Side-chain replacements in a nanobody against a Spo0A homolog

The nanobody covers a mostly helical surface, edged by loops, on a Stage 0 sporulation protein A homolog from unclassified Lachnospiraceae. Hydrophobic side chains lie there beside an arginine, an aspartate and a histidine. All structures and binding changes described here come from computational modelling, and none is measured.

Target sequence: MSRTGKKVMVVDDMPTILEEAKTAIGDRYDFEGAESGGEAIEKARSMRPDIIFIDMHMPDMNGITCMQAIHRIPHMENVPILITMNDVSVITKARAYDHGAIDFLQKPFIMENMFRKIDMHLKLAEVGYLYR

Starting nanobody: QVQLQESGGGLVQAGGSLRLSCAASGRTFDLDIEGWFRQAPGKEREFVAAVFVITGRTYNADSVKGRFTISRDNAKNTVSLQMNSLKPEDTAVYYCAADTIEYFLGERFQYWGQGTQVTVSS

Modelled complex:
Amino acid sequence: MSRTGKKVMVVDDMPTILEEAKTAIGDRYDFEGAESGGEAIEKARSMRPDIIFIDMHMPDMNGITCMQAIHRIPHMENVPILITMNDVSVITKARAYDHGAIDFLQKPFIMENMFRKIDMHLKLAEVGYLYR
Amino acid sequence: QVQLQESGGGLVQAGGSLRLSCAASGRTFDLDIEGWFRQAPGKEREFVAAVFVITGRTYNADSVKGRFTISRDNAKNTVSLQMNSLKPEDTAVYYCAADTIEYFLGERFQYWGQGTQVTVSS
Repeated sequence: MSRTGKKVMVVDDMPTILEEAKTAIGDRYDFEGAESGGEAIEKARSMRPDIIFIDMHMPDMNGITCMQAIHRIPHMENVPILITMNDVSVITKARAYDHGAIDFLQKPFIMENMFRKIDMHLKLAEVGYLYR
Repeated sequence: QVQLQESGGGLVQAGGSLRLSCAASGRTFDLDIEGWFRQAPGKEREFVAAVFVITGRTYNADSVKGRFTISRDNAKNTVSLQMNSLKPEDTAVYYCAADTIEYFLGERFQYWGQGTQVTVSS
């Protein structure tokens, strides 16, 4: 059981990235990894994570498609989802925001930045609004 | 499939203005984004400006911000690039490009026009 009781899911097709995120999160949050968009959608139905980080580029679907599918799951309509990627261009960010992304996290992960993003978005969710 | 056709290129003096147009035809209802890229001789293709089909939001590269304006006419399925205060370094072949969310590969858009030459003389 994590110190916060909050569940963080990280979606990335590279297992080493999931291992690094799991190790860094430690006992602060409950961690769940998914290695594909399809796996992420399936896990989101059953475990209902409080915040999700999704890699933009995965073999089965891009991160935006995965985010949209998760937001169609009952009770997951407003879960905060951040898009992760190695290199962000202005056009890549713009496209993600236009389709409902609320924030990004650049890879490789700097864990203080990840924790700051988690804290910020969970607090925003608590005060009753993130209109997409 | 979508076909894109640019028009409006040409020769212009530095400081002048030019308006490019791009007509989209074919299966256009799935388009998410349209934009302009350019490639000067010996250089890599670079992003210039884009507009989102549904929301109308626009984005410009820093090198053209304040000088170029992209706009879209949804009724005509055309996108235009108004280029003001042109400089010799704006000389390039300008390409219209379009993409859907399903094929999102960053700046590798799925559909490209043939290009139109813009030459800015000093």

Numbering is sequential along each chain, with no antibody scheme. Every replacement is made in the binder, on the current lead, which at first is the starting nanobody.

1. The first candidate changes aspartate 99 to tyrosine in CDR3, where the aspartate lies against target Arg95 and forms a salt bridge with it. Predicted affinity is lower, and the lead stands. No reliable placement emerges for this candidate, but tyrosine plausibly suffers for adding bulk while removing the charge that pairs with the arginine.

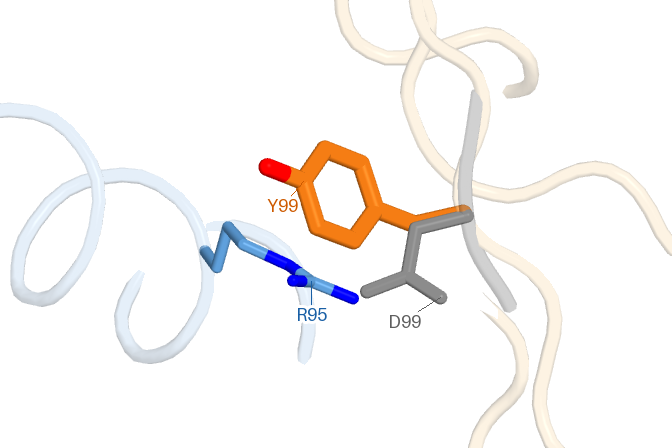
Aspartate 99 to tyrosine, overlaid on the earlier pose near Arg95, with the old side chain gray, the new one orange and the target blue. Each close-up shows one of several predicted models, with close polar atoms joined by dashes; a bond that most other predictions lack is treated as absent in the text.

2. This candidate combines glutamate 34 to methionine (CDR1), tyrosine 59 to leucine (CDR2) and phenylalanine 104 to tryptophan (CDR3). Glu34 has no consistent target contact, Tyr59 rests on target Ala94, and Phe104 touches target Met56, Ile64, Thr92 and Arg95. It is predicted to bind better and becomes the current lead. Leu59 shifts onto target Val90 and Ile91, Trp104 adds Ala96, and binder Phe109 reaches Ile91, while Met34 stays out of contact. Fuller hydrophobic packing may explain the gain, though no single replacement can be credited.

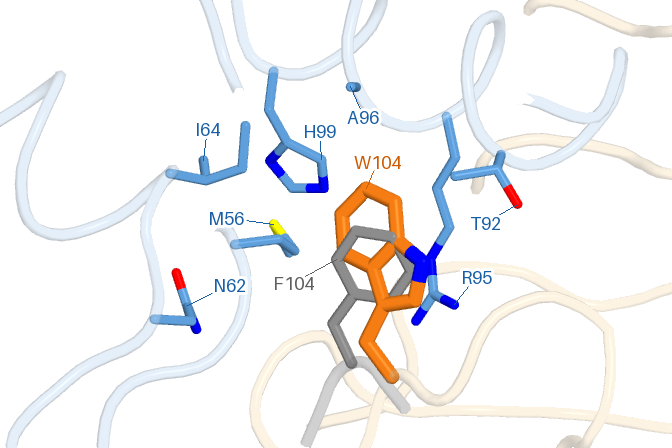
Phenylalanine 104 to tryptophan among target residues including Met56, Ile64, Thr92, Arg95 and Ala96.

3. Threonine 100 to aspartate comes with glutamate 107 to arginine, both in CDR3. Thr100 makes a backbone hydrogen bond to target Arg95, and Glu107 leans on target Ile91. Predicted affinity is much lower, so both are dropped. The modelled arrangement is too uncertain to show whether the added charge or the reversed one is responsible.

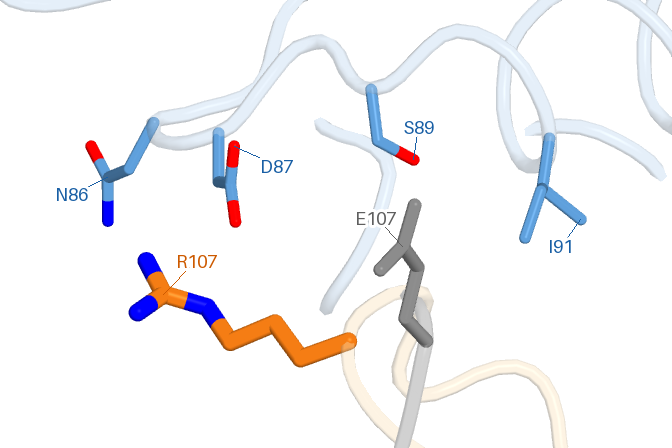
Glutamate 107 to arginine near target Asn86, Asp87, Ser89 and Ile91.

4. Threonine 55 to histidine alters a CDR2 residue that touches target Asp98 and hydrogen-bonds to it. The replacement is predicted to be helpful and enters the lead. His55 bonds to both the side chain and backbone of Asp98. Binder Ile54 gains a backbone bond to Asp98 and nestles against it and His99, although Phe109 leaves Ile91. The longer, polar histidine probably seats this loop more closely around the aspartate.

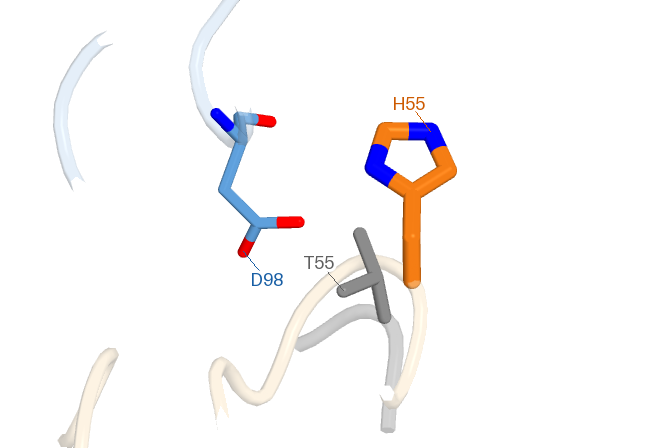
Threonine 55 to histidine beside target Asp98.

5. In CDR3, isoleucine 101 to leucine is paired with tyrosine 103 to asparagine. Ile101 sits against target Ile64 and His99, while Tyr103 has no lasting contact. Predicted affinity is higher, and both are carried forward. Leu101 keeps that packing and regains a backbone hydrogen bond to target Asn62 seen in the starting design, and binder Glu107 now bonds to Ser89. Asn103 remains unengaged. The loop may settle more comfortably, through either replacement or both.

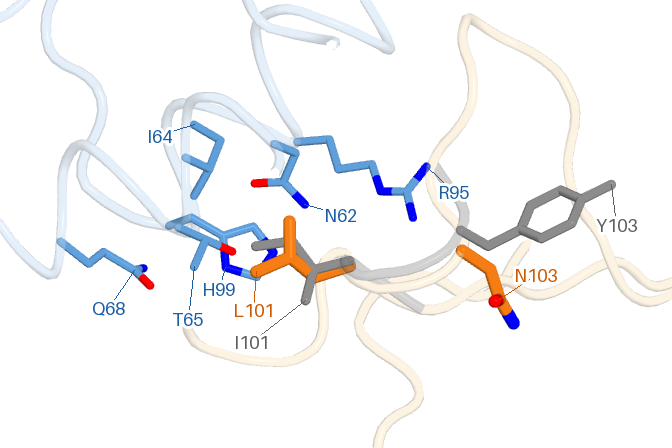
Isoleucine 101 to leucine and tyrosine 103 to asparagine, with target residues including Asn62, Ile64 and His99.

6. Next come leucine 59 to phenylalanine and glycine 106 to leucine. Leu59 covers target Val90 and Ile91, and Gly106 in CDR3 just grazes target His57. The candidate is predicted to bind much worse and is set aside. Phe59 keeps the same partners, Leu106 only brushes His57 and Asp87, and binder Ile54 loses its packing against Asp98. These small shifts explain little, though a rigid ring or the loss of glycine's flexibility could strain the fit.

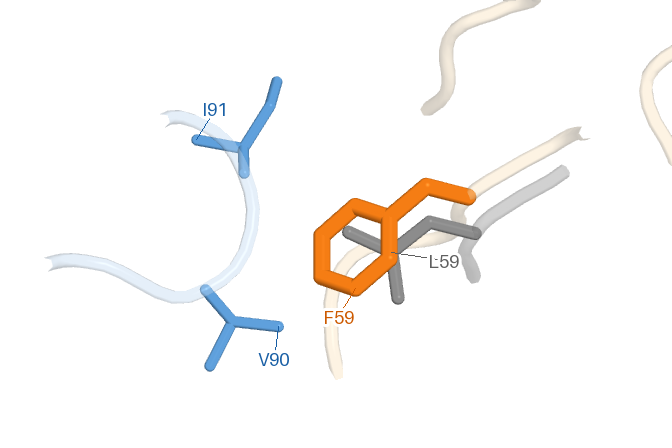
Leucine 59 to phenylalanine against target Val90 and Ile91.

7. This candidate carries leucine 59 to tyrosine and leucine 101 to phenylalanine. The former leucine contacts target Val90 and Ile91; the latter contacts Ile64 and His99 and bonds through its backbone to Asn62. Predicted affinity is far lower, leaving the lead unchanged. Tyr59 trades Ile91 for Ala94, and Phe101 adds packing against Asn62. Elsewhere, binder Ile54 loses its hold on Asp98, and Asp32 no longer packs against His99. One or both rings may push the neighbouring loops out of place.

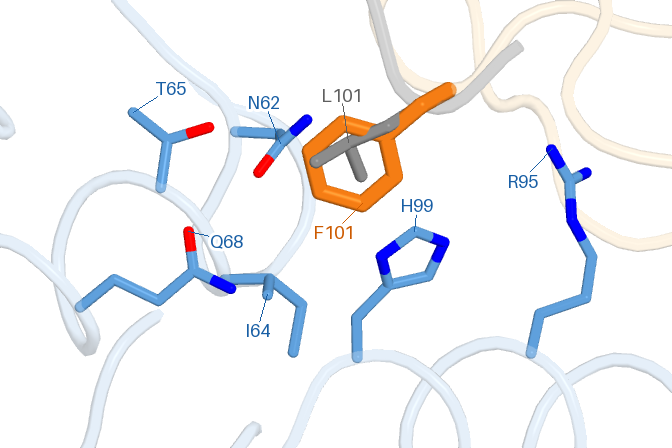
Leucine 101 to phenylalanine near target Asn62, Ile64 and His99.

8. Leucine 101 to valine is tried with asparagine 103 to tyrosine. Leu101 spans target Asn62, Ile64 and His99, whereas Asn103 has no regular partner. The pair is predicted to be harmful and is not kept. Val101 retains only His99, Tyr103 finds no partner, and binder Glu107 loses its bond to Ser89. Valine is probably too short to reach Ile64, although the restored tyrosine may also matter.

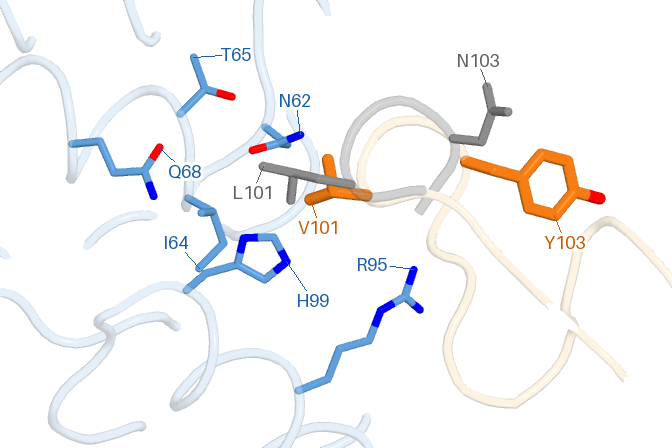
Leucine 101 to valine and asparagine 103 to tyrosine, with target Asn62, Ile64 and His99 among the residues shown.

9. Phenylalanine 52 to arginine replaces a CDR2 ring lying across target Ala94, Arg95 and Asp98. This candidate is predicted to bind far worse, and the lead stays. Its position on the target cannot be modelled with confidence. Arginine could in principle pair with Asp98, but it likely sacrifices flat hydrophobic packing and brings positive charge close to Arg95.

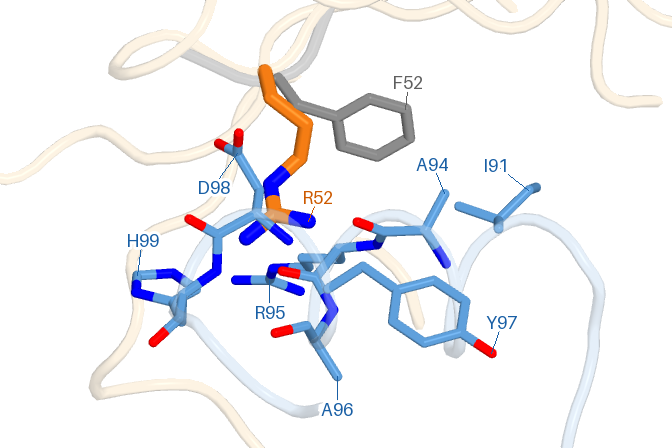
Phenylalanine 52 to arginine, superimposed on the earlier pose near target Ala94, Arg95 and Asp98.

10. Three CDR3 replacements come together: threonine 100 to serine, tryptophan 104 to asparagine and leucine 105 to arginine. Thr100 bonds through its backbone to target Arg95, Trp104 contacts Met56, Thr92, Arg95 and Ala96, and Leu105 skims His57. Predicted affinity is much lower, and none is retained. Ser100 preserves the backbone bond, but Asn104 touches only Asn62 and Arg105 has no stable contact. Binder Ile33 also leaves Arg95, and Glu107 loses its bond to Ser89. Removing the large ring is the likeliest cause, though it is not tested alone.

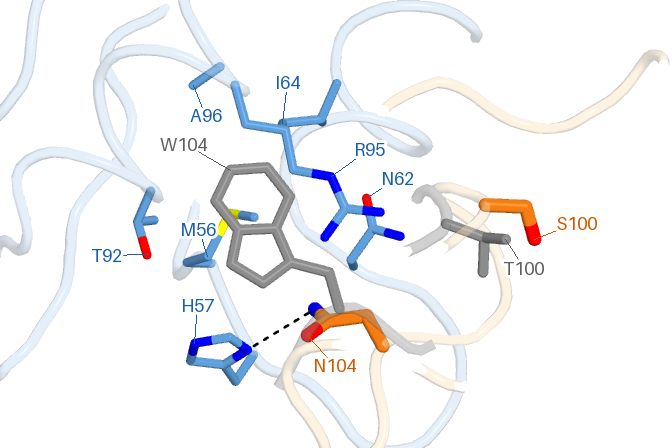
Tryptophan 104 to asparagine and threonine 100 to serine, with target Met56, Asn62, Thr92, Arg95 and Ala96.

11. Here the replacements are phenylalanine 52 to tryptophan, leucine 59 to methionine and glycine 106 to aspartate. Phe52 rests on target Ala94, Arg95 and Asp98, Leu59 on Val90 and Ile91, and Gly106 hardly meets His57. The set is predicted to be very harmful and is discarded. Yet Trp52 adds a hydrogen bond to Asp98, Met59 adds Ala94, Asp106 engages His57, and binder Arg57 forms a salt bridge with Asp98. As in candidate 7, Ile54 loses Asp98 and Asp32 loses its packing on His99, which suggests that the new contacts displace more valuable ones.

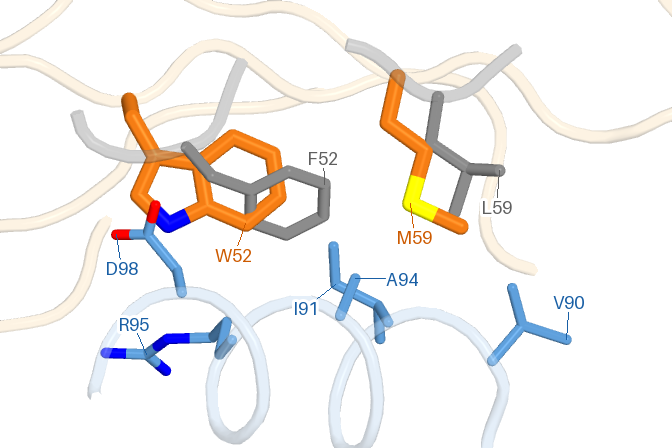
Phenylalanine 52 to tryptophan and leucine 59 to methionine beside target Val90, Ile91, Ala94, Arg95 and Asp98.

12. This candidate joins isoleucine 54 to asparagine, leucine 105 to isoleucine and glutamate 107 to threonine. Ile54 lies against target Asp98 and His99, with a backbone bond to Asp98; Leu105 brushes His57; and Glu107 bonds to Ser89. Predicted affinity is about the same, so the lead is retained. Asn54 keeps its hold on Asp98 and adds hydrogen bonds to that residue's backbone and to His99, while Ile105 and Thr107 touch the target only lightly. These positions may be tolerant, or gains and losses may cancel.

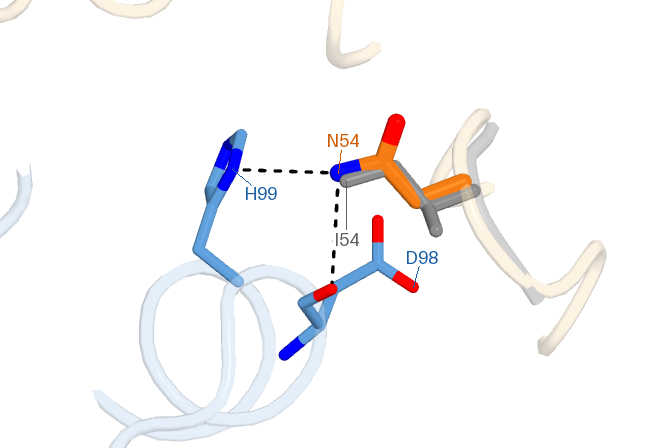
Isoleucine 54 to asparagine next to target Asp98 and His99.

13. Aspartate 99 to asparagine alters the residue that packs against target Arg95 and forms a salt bridge with it. Predicted affinity is far lower, and the aspartate stays. Asn99 scarcely reaches Arg95, and new packing by binder Asp32 on Arg95 and Glu107 on Ser89 does not compensate. Because asparagine is nearly the same size but neutral, this result and candidate 1 point to the charge as the important feature.

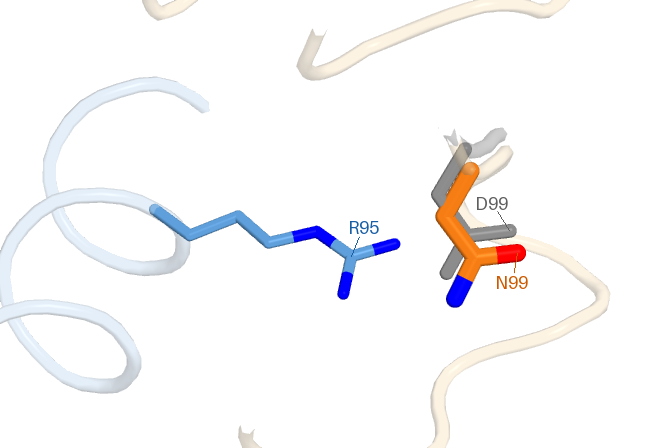
Aspartate 99 to asparagine facing target Arg95.

14. Aspartate 32 to tyrosine and isoleucine 33 to alanine, both in CDR1, accompany leucine 101 to isoleucine. Asp32 forms a salt bridge with target Arg95 and touches and hydrogen-bonds to His99. Ile33 contacts Arg95, and Leu101 meets Asn62, Ile64 and His99. The candidate is predicted to bind much worse and is dropped. No dependable structure is obtained. Since earlier leads accommodate Ile101, suspicion falls mainly on the lost charge and packing around Arg95.

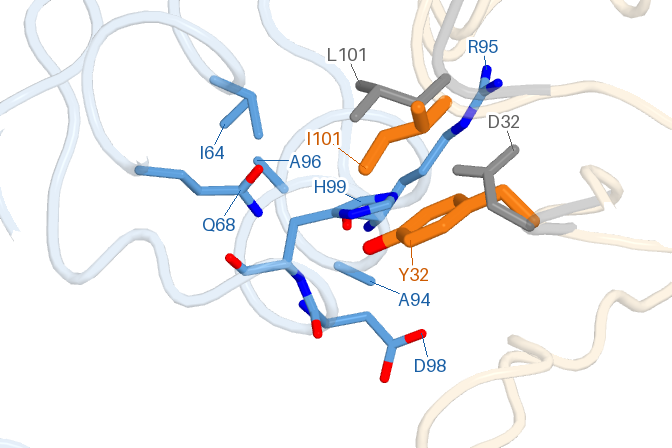
Leucine 101 to isoleucine and aspartate 32 to tyrosine, placed on the earlier pose near target Ile64, Arg95 and His99.

15. Glutamate 107 to serine shortens a side chain that hydrogen-bonds to target Ser89. The replacement is predicted to be harmless but brings no clear gain, so the lead remains. Ser107 makes no persistent contact. Together with candidate 12, this suggests that the bond to Ser89 contributes little, perhaps because water can substitute at the edge of the interface.

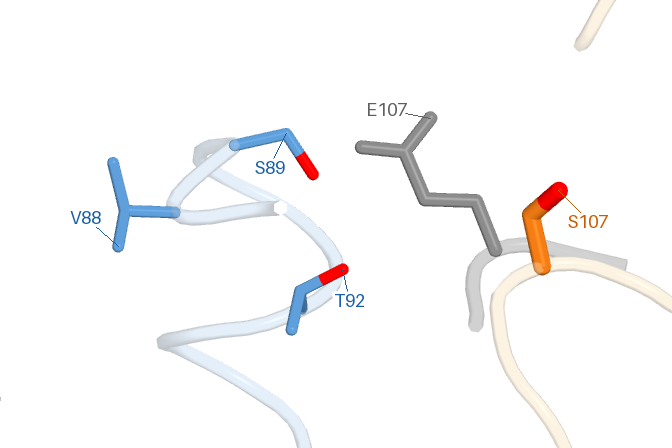
Glutamate 107 to serine near target Val88, Ser89 and Thr92.

The best design overall is candidate 5, which carries Met34, His55, Leu59, Leu101, Asn103 and Trp104. Its predicted affinity is much higher than that of the starting nanobody, and its interface is modelled with confidence.

Final nanobody: QVQLQESGGGLVQAGGSLRLSCAASGRTFDLDIMGWFRQAPGKEREFVAAVFVIHGRTLNADSVKGRFTISRDNAKNTVSLQMNSLKPEDTAVYYCAADTLENWLGERFQYWGQGTQVTVSS

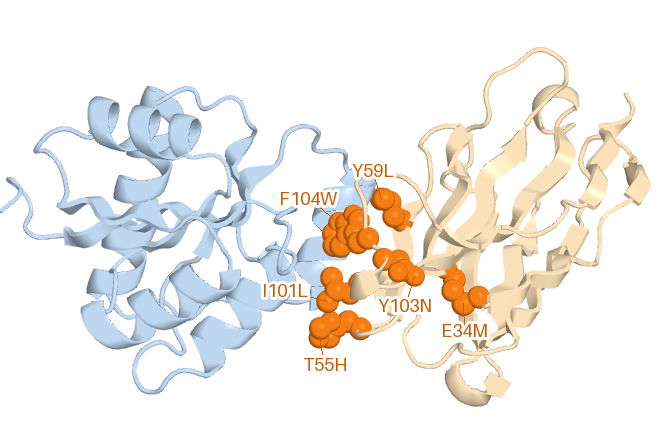
The whole final complex, with the target pale blue, the binder pale orange and side chains that differ from the start as orange spheres.

The predictions favor a binder built around target Arg95, with negative charge at binder position 99 and probably 32, and packing from Ile33, Phe52 and Trp104. Target Asp98 is well served by histidine at 55, supported by the backbone of residue 54. On the hydrophobic patches, the favored designs have leucine at 59 against Val90 and Ile91, leucine at 101 against Ile64 and His99, and a large aromatic at 104 against Met56, Thr92 and Ala96, although these choices are tested only in combinations. Position 107 accepts a small polar residue.

The clearest things to avoid are neutralizing Asp99 and putting arginine in place of Phe52. Combinations that add rings at 59 or 101, shrink 101 or 104, or replace Gly106 also fare poorly in the predictions, and extra contacts are no assurance of higher predicted affinity when the fit around Asp98 and His99 is disturbed.